Antibody variants against a Bacteroidales acyl carrier protein

The target was acyl carrier protein from Bacteroidales: MTKEEIIEKVNPLLAEEFEVEESDITPDAVIKDALELDSLSLVDLVAVIEHTFKVKIPAADLPTVKTFEDLYNYIESHQA

The starting antibody Fv was: VH: QITLKESGPTLVKPTQTLTLTCTVSGFSRTFNTDHWIRQPPGKALEWLGVIDYEDDISYNAAFMSRLTITKDNSKNQVVLTMNNMDPVDTATYYCARGLGGRYIFAYWGQGTLVTVSS VL: DIQMTQSPSSLSASVGDRVTITCKASQDIDGELAWYQQKPGKAPKLLIYDYTNRNTGVPDRFSGSGYGTDFTFTISSLQPEDIATYFCQQEYSLPLTFGQGTKLEIK

Co-folded model of the target and the binder:
Amino acid sequence: MTKEEIIEKVNPLLAEEFEVEESDITPDAVIKDALELDSLSLVDLVAVIEHTFKVKIPAADLPTVKTFEDLYNYIESHQA
Amino acid sequence: QITLKESGPTLVKPTQTLTLTCTVSGFSRTFNTDHWIRQPPGKALEWLGVIDYEDDISYNAAFMSRLTITKDNSKNQVVLTMNNMDPVDTATYYCARGLGGRYIFAYWGQGTLVTVSS
Amino acid sequence: DIQMTQSPSSLSASVGDRVTITCKASQDIDGELAWYQQKPGKAPKLLIYDYTNRNTGVPDRFSGSGYGTDFTFTISSLQPEDIATYFCQQEYSLPLTFGQGTKLEIK
């Protein structure tokens, strides 16, 4: 998938899963703040990505994925 | 907030079948794991089984011949059926939910005490 | 099955004391351990997951640590509201198993 295809697929899924507006999901926004994540809802985010793209985000990599841009780049670079 | 509530009989006779229903309400997540766990009076918790977001089911081998876990997504319910109840099965029964496909219990029902007695 | 052995089985301490509870797994569980608090007549409450991570809303006085098969739960300064039973749970393999608990009382 291209980065544009990843964005088009993931943003609606995250908006629905976390009950936020898709307009809140911008590349420079901080994921934790925009999705209002607590410690356990971060594991839901990882599950959405793994189920949708077959991309795992191990705990060691989570600190590198802060913004939605970081997330899109991570998915693009780790897809099969 | 997600809430869970167990419902069903509080008294069953030996050999009878227990049916407990867990009703889930509140905000919905996709990647839930839904578990049944019991606690005999004064004893450790015992995990009975799980149904996950892909409808895959696993049972504790110690109980699996007597257990059935089903899910009705239209009613937001998870159902435990346990056959051939015995007085040693007297316990508080909980439903619990894990998030993100995990088996750590972020949400618990209040529990229901089931007494198995003549 | 993975056995979780918890010690002590009961503990009496004063407000302000440092409290330490241990949990030992019968095999390596890759740090996949949670700690719960259970007050009488109530459902358990998740305090710590992945042996060190506090759940949201859990006060800083609660912490977890460990290495290998030995895990430690600590209350840095005991408060009156911390009277409860505490137990560990491994997430490493099915069946999920729990420690038998530590009943914590105030002197």

Every structure and binding outcome described here was predicted by computation, and none was measured in an experiment.

The first swap, L:N55V in CDR-L2 (H: and L: mark the antibody chains, each numbered sequentially), was predicted to boost binding. The asparagine had hydrogen-bonded to target S39 and rested against target L40, and valine kept only the leucine contact. A compact nonpolar neighbor for that leucine was apparently worth more than the hydrogen bond. This variant became the parent sequence.

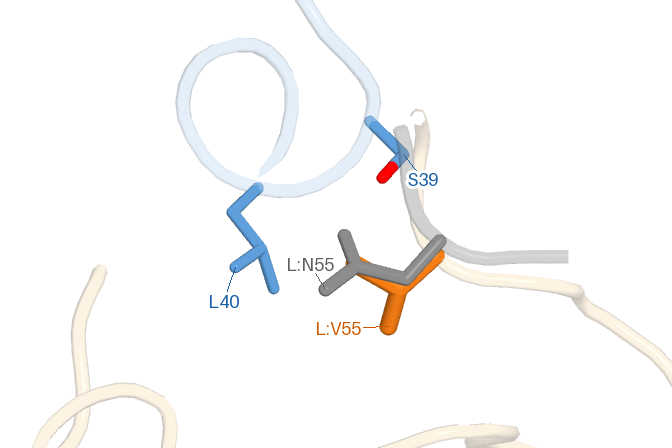
L:N55V is shown with the old side chain in gray, the new one in orange, and target S39 and L40 in blue. Throughout, dashed lines are the polar contacts of just the one model drawn; the description keeps to bonds found in a majority of the models.

H:R29N, in CDR-H1, ranked lower than the parent sequence. The arginine had formed a salt bridge with target D44, lain along E17 and F18, and hydrogen-bonded to the E17 backbone. The variant could not be placed reliably, but a short, neutral asparagine would probably be unable to span this acidic patch.

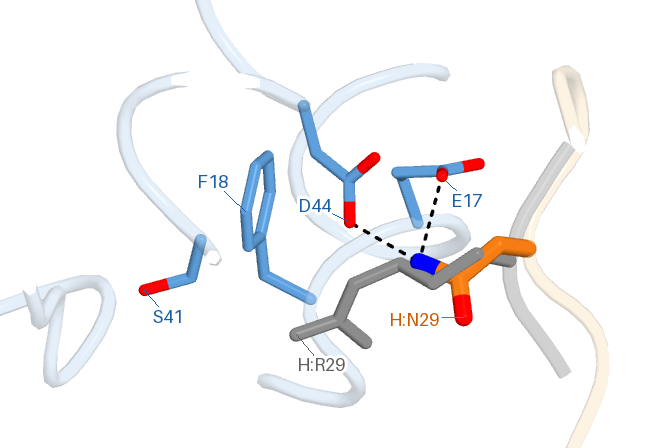
H:R29N is shown with target E17, F18, S41 and D44.

In CDR-L2, L:T56Y was computed to be strongly unfavorable. Threonine had sat against target D38 and used both its backbone and its hydroxyl to hydrogen-bond with target S39. No dependable structure emerged for the variant, though a bulky ring with a distant hydroxyl seemed ill suited to such a close arrangement.

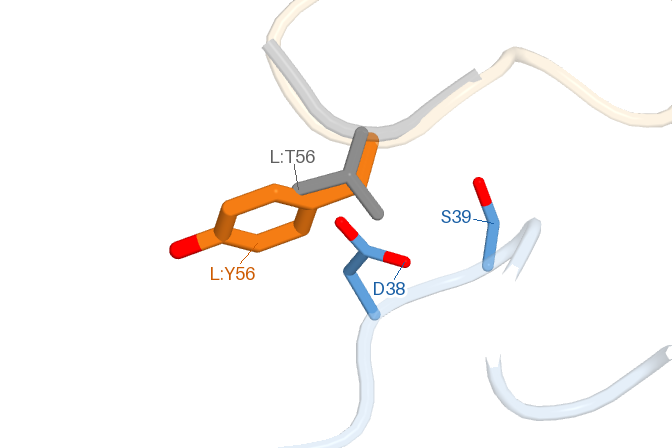
L:T56Y is laid onto the parent's pose beside target D38 and S39.

Next door, L:V55M ranked far lower. Valine had made a simple nonpolar contact with target L40, and with methionine the binding geometry became uncertain. Since both are hydrophobic, the position likely called for a short side chain as well as a greasy one.

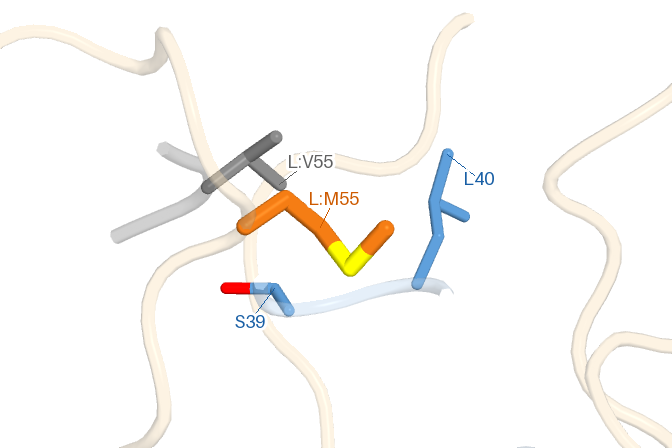
L:V55M appears next to target S39 and L40.

The CDR-H3 swap H:L99Y was predicted to diminish binding. Leucine had touched target L40 and D44, whereas tyrosine met only L40. Elsewhere, H:R29 lost its packing and hydrogen bond with target E17, suggesting that making room for the ring disturbed the neighboring loop.

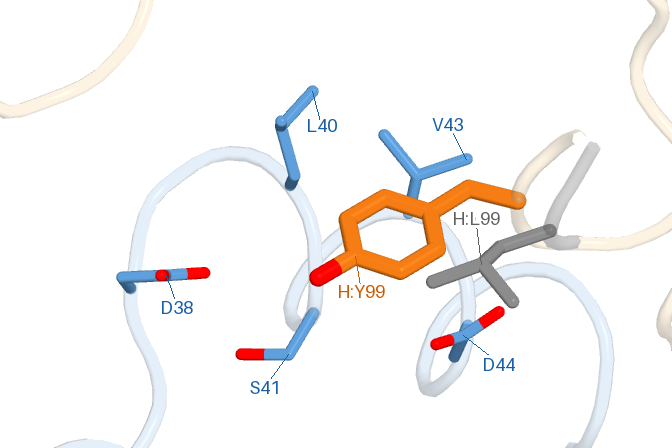
H:L99Y is drawn among target D38, L40, S41, V43 and D44.

H:R29K ranked far below the parent sequence. Lysine retained the positive charge that arginine had paired with target D44, yet the complex could not be modelled with confidence. Charge alone seemed insufficient, perhaps because arginine's longer reach and flat guanidinium let it engage target D44 and the E17 backbone together.

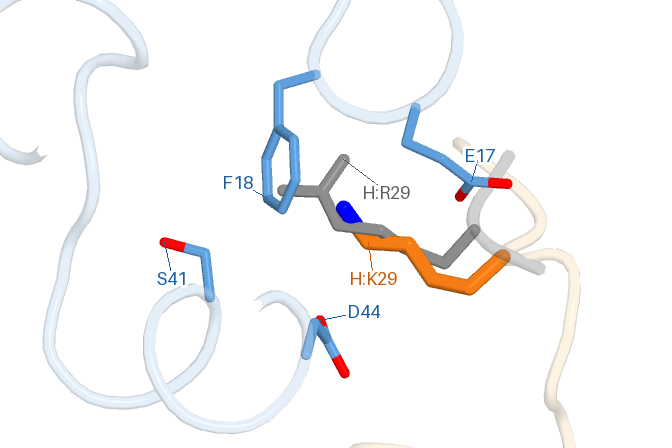
H:R29K is seen alongside target E17, F18, S41 and D44.

H:L99A was computed to be favorable and was carried forward. Where leucine had pressed against target L40 and D44, alanine only grazed L40, V43 and D44. The contacts alone did not explain the gain. Leucine may have crowded this spot, or held too much nonpolar bulk beside the aspartate, and either idea would fit the earlier result with tyrosine.

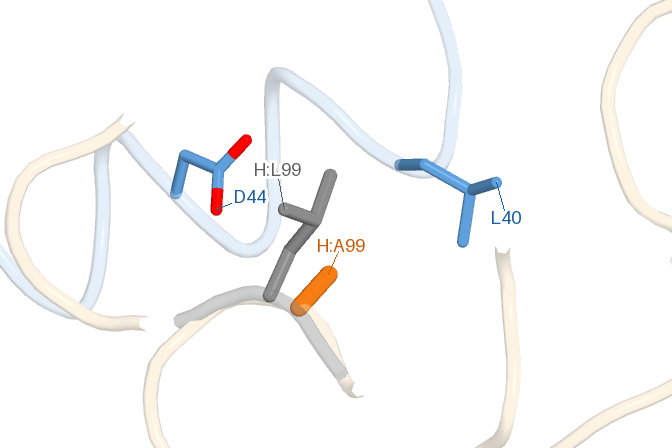
H:L99A is shown with target L40 and D44.

The charge reversal H:R29E was predicted to diminish binding sharply. It removed the salt-bridge partner of target D44 and introduced a carboxylate at a position that had faced both that residue and E17. Repulsion was a plausible cause, although there was no trustworthy pose in which to check it.

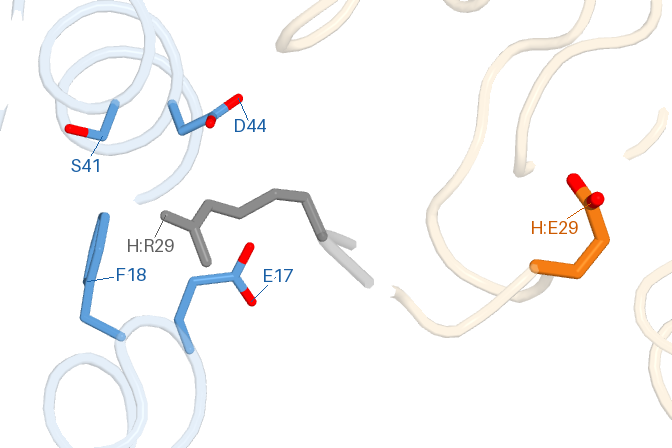
H:R29E is superimposed on the parent's pose with target E17, F18, S41 and D44.

In CDR-H2, H:Y53W ranked higher and joined the parent sequence. Tyrosine had both leaned on target H51 and hydrogen-bonded to it, while tryptophan kept the packing without the bond. The broader indole probably covered the histidine ring well enough to outweigh that loss.

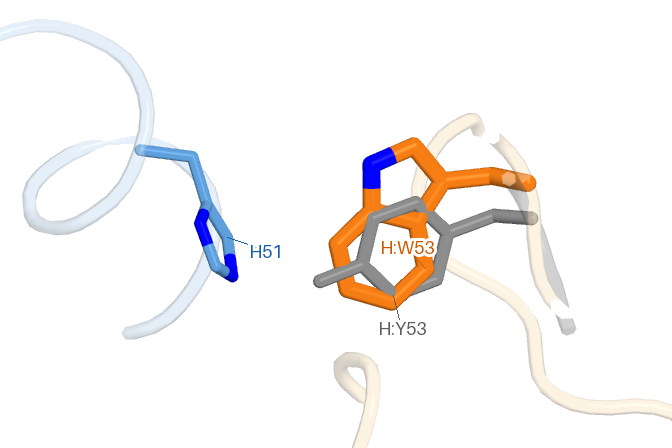
H:Y53W is drawn beside target H51.

H:F31L, in CDR-H1, was computed to be unfavorable. Leucine reached the same target residues as phenylalanine, namely A47, V48 and H51. Meanwhile H:T30 gained packing against target E17, and L:Y49 lost its hydrogen bond to the target S39 backbone. The smaller aliphatic side chain may have filled this helical surface less completely than the ring, though the distant changes could also have mattered.

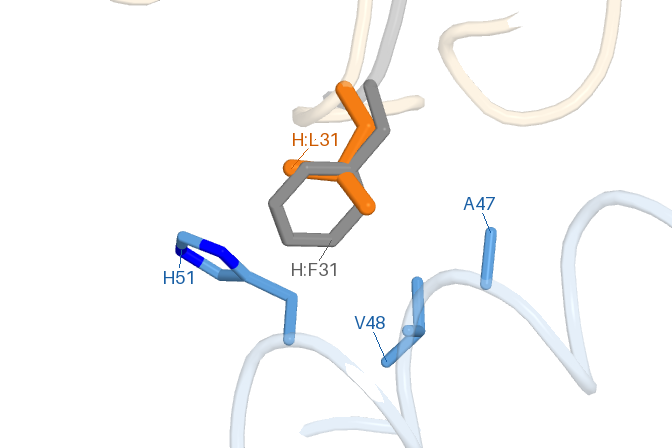
H:F31L appears with target A47, V48 and H51.

H:A99V ranked about level with the parent sequence, so alanine stayed. Valine turned a glancing touch on target L40 into proper packing, and H:R102 picked up target V43, but H:A106 lost its contact with target L40. These changes may simply have cancelled, leaving either small side chain acceptable here.

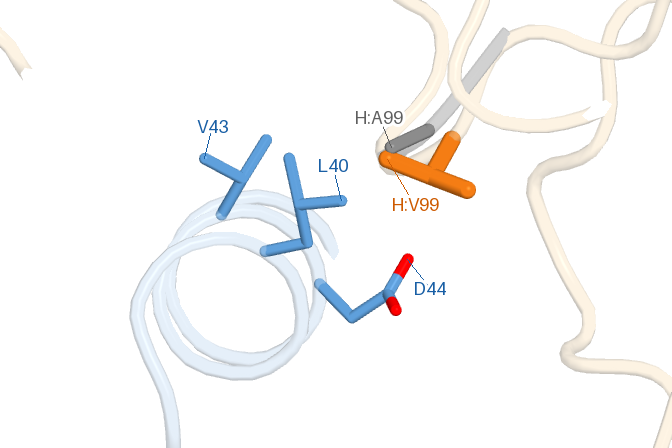
H:A99V is shown near target L40, V43 and D44.

The framework swap L:Y49W was predicted to diminish binding greatly. Tyrosine had contacted target S39, L40 and V43 and hydrogen-bonded to the S39 backbone. Tryptophan held on to V43 alone. Its wider ring system presumably could not settle into the space that tyrosine had occupied.

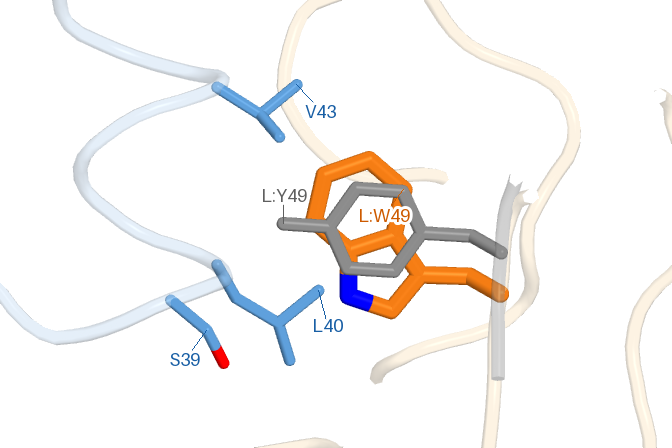
L:Y49W is drawn with target S39, L40 and V43.

With H:F31K, the variant ranked far lower. Phenylalanine had covered the largely nonpolar patch formed by target A47, V48 and H51, and the lysine variant gave no reliable binding mode. The likely cost was trading that cover for a charge that is hard to bury, a harsher change than leucine had been.

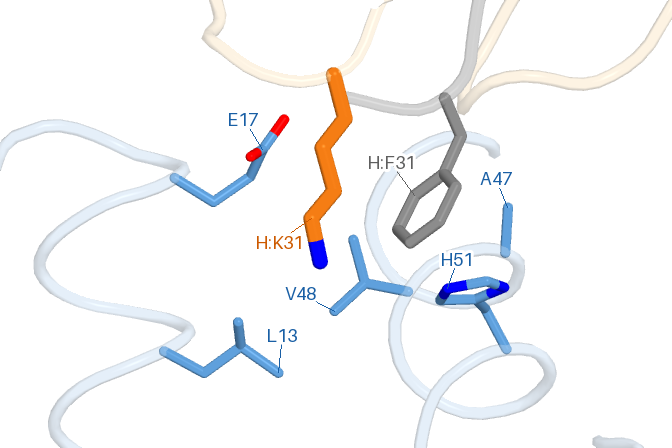
H:F31K is seen with target L13, E17, A47, V48 and H51.

L:T56V was computed to be highly unfavorable. Valine, nearly the same shape as threonine, preserved the contact with target D38 and the hydrogen bond from its own backbone to target S39. The side-chain hydrogen bonds to S39 disappeared, however, and a new contact between H:R102 and target V43 did not compensate. This comparison pointed to the hydroxyl as a major part of threonine's contribution.

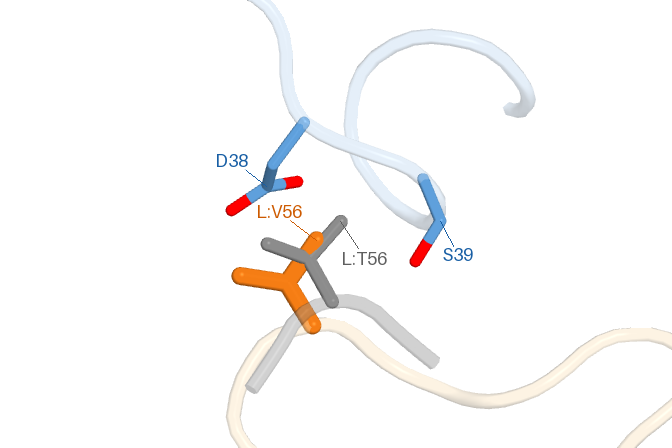
L:T56V appears beside target D38 and S39.

In CDR-H3, H:I104F was predicted to boost binding, and it entered the parent sequence. Isoleucine had only brushed target L40, whereas phenylalanine lay against both L40 and V43. H:Y107 also came into contact with target L40, while L:Y49 drew away from target S39. The ring appeared to extend the hydrophobic cover over a surface that isoleucine had hardly reached.

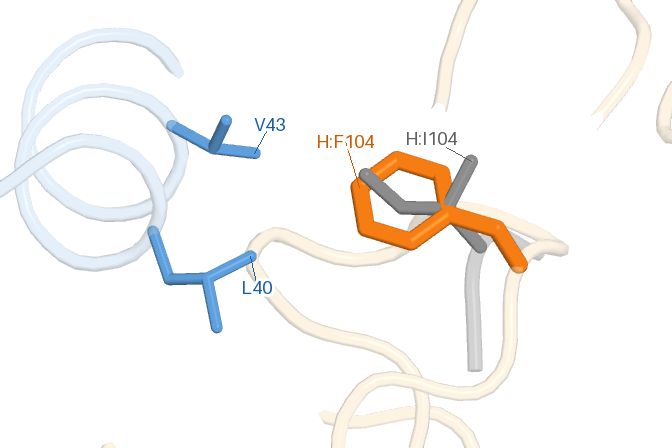
H:I104F is shown with target L40 and V43.

L:T56N ranked lower than this parent sequence. Asparagine reproduced threonine's contact with target D38 and its hydrogen bonds with S39, so the local contacts offered no clear explanation, although H:Y107 did lose touch with target L40. Keeping the polar bonds may be why the penalty was milder than with valine or tyrosine.

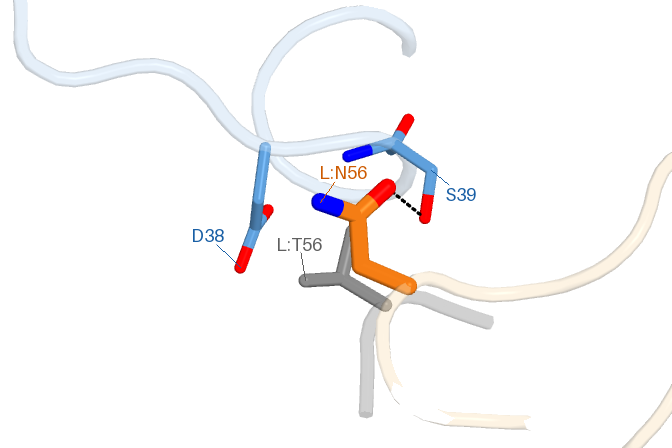
L:T56N is drawn next to target D38 and S39.

L:Y49R was computed to be unfavorable. In the parent sequence, the tyrosine by now contacted only target V43. Arginine kept that contact and added a hydrogen bond to the target S39 backbone, so the contacts did not account for the decline. Possibly the bond failed to repay the cost of putting a flexible, charged side chain beside a hydrophobic patch.

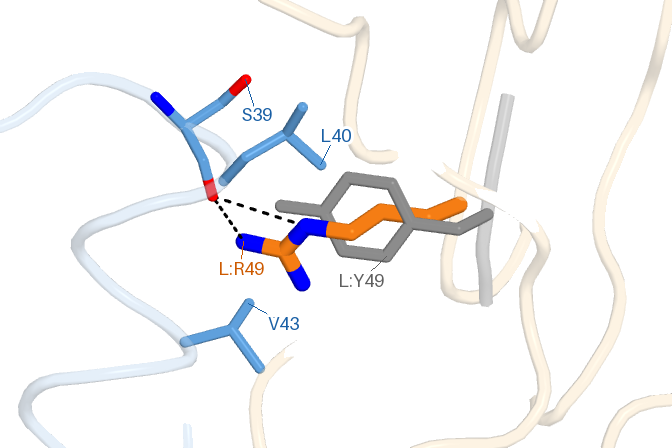
L:Y49R is shown alongside target S39, L40 and V43.

The best design overall combined L:N55V, H:L99A, H:Y53W and H:I104F. It ranked far higher than the start, and its interface was predicted with confidence. Its sequence was: VH: QITLKESGPTLVKPTQTLTLTCTVSGFSRTFNTDHWIRQPPGKALEWLGVIDWEDDISYNAAFMSRLTITKDNSKNQVVLTMNNMDPVDTATYYCARGAGGRYFFAYWGQGTLVTVSS VL: DIQMTQSPSSLSASVGDRVTITCKASQDIDGELAWYQQKPGKAPKLLIYDYTNRVTGVPDRFSGSGYGTDFTFTISSLQPEDIATYFCQQEYSLPLTFGQGTKLEIK

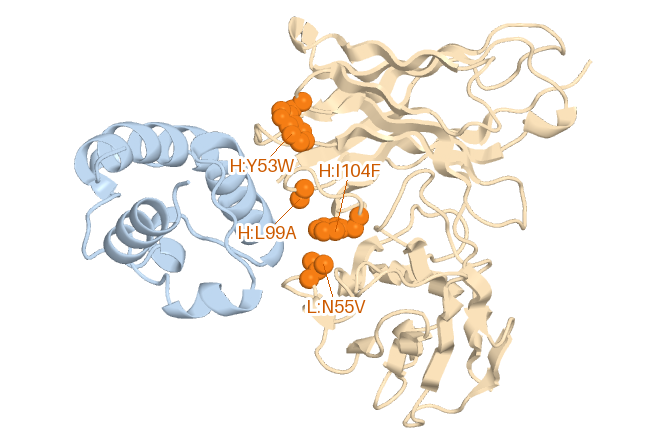
The whole final complex is shown with the target in pale blue, the binder in pale orange, and side chains that differ from the start as orange spheres.

Taken together, the predictions favored a binder with precise polar anchors and well-fitted hydrophobic cover. One anchor was arginine at H:29, linking target D44 to the E17 backbone and lying against F18. Asparagine, lysine and glutamate all ranked below it. The other was threonine at L:56, hydrogen-bonded to target S39, where asparagine was unfavorable and valine and tyrosine much more so. H:T30 and the backbone of H:G100 added hydrogen bonds to target E17 and D44, respectively, though neither position was varied.

On the target's A47, V48 and H51 surface, the predictions preferred aromatic rings, with phenylalanine at H:31 across the patch and tryptophan at H:53 against the histidine. Around target L40 and V43 they favored phenylalanine at H:104, tyrosine at L:49, a compact valine at L:55, and a small alanine or valine at H:99, with H:A106 and H:Y107 completing the cover of the leucine.

The changes to avoid, by these calculations, were extra bulk at H:99, L:55 or L:49, positive charge at H:31 or L:49, and even conservative substitutes for the polar anchors. Away from those anchors, a well-fitting nonpolar contact could do more for predicted binding than an extra hydrogen bond.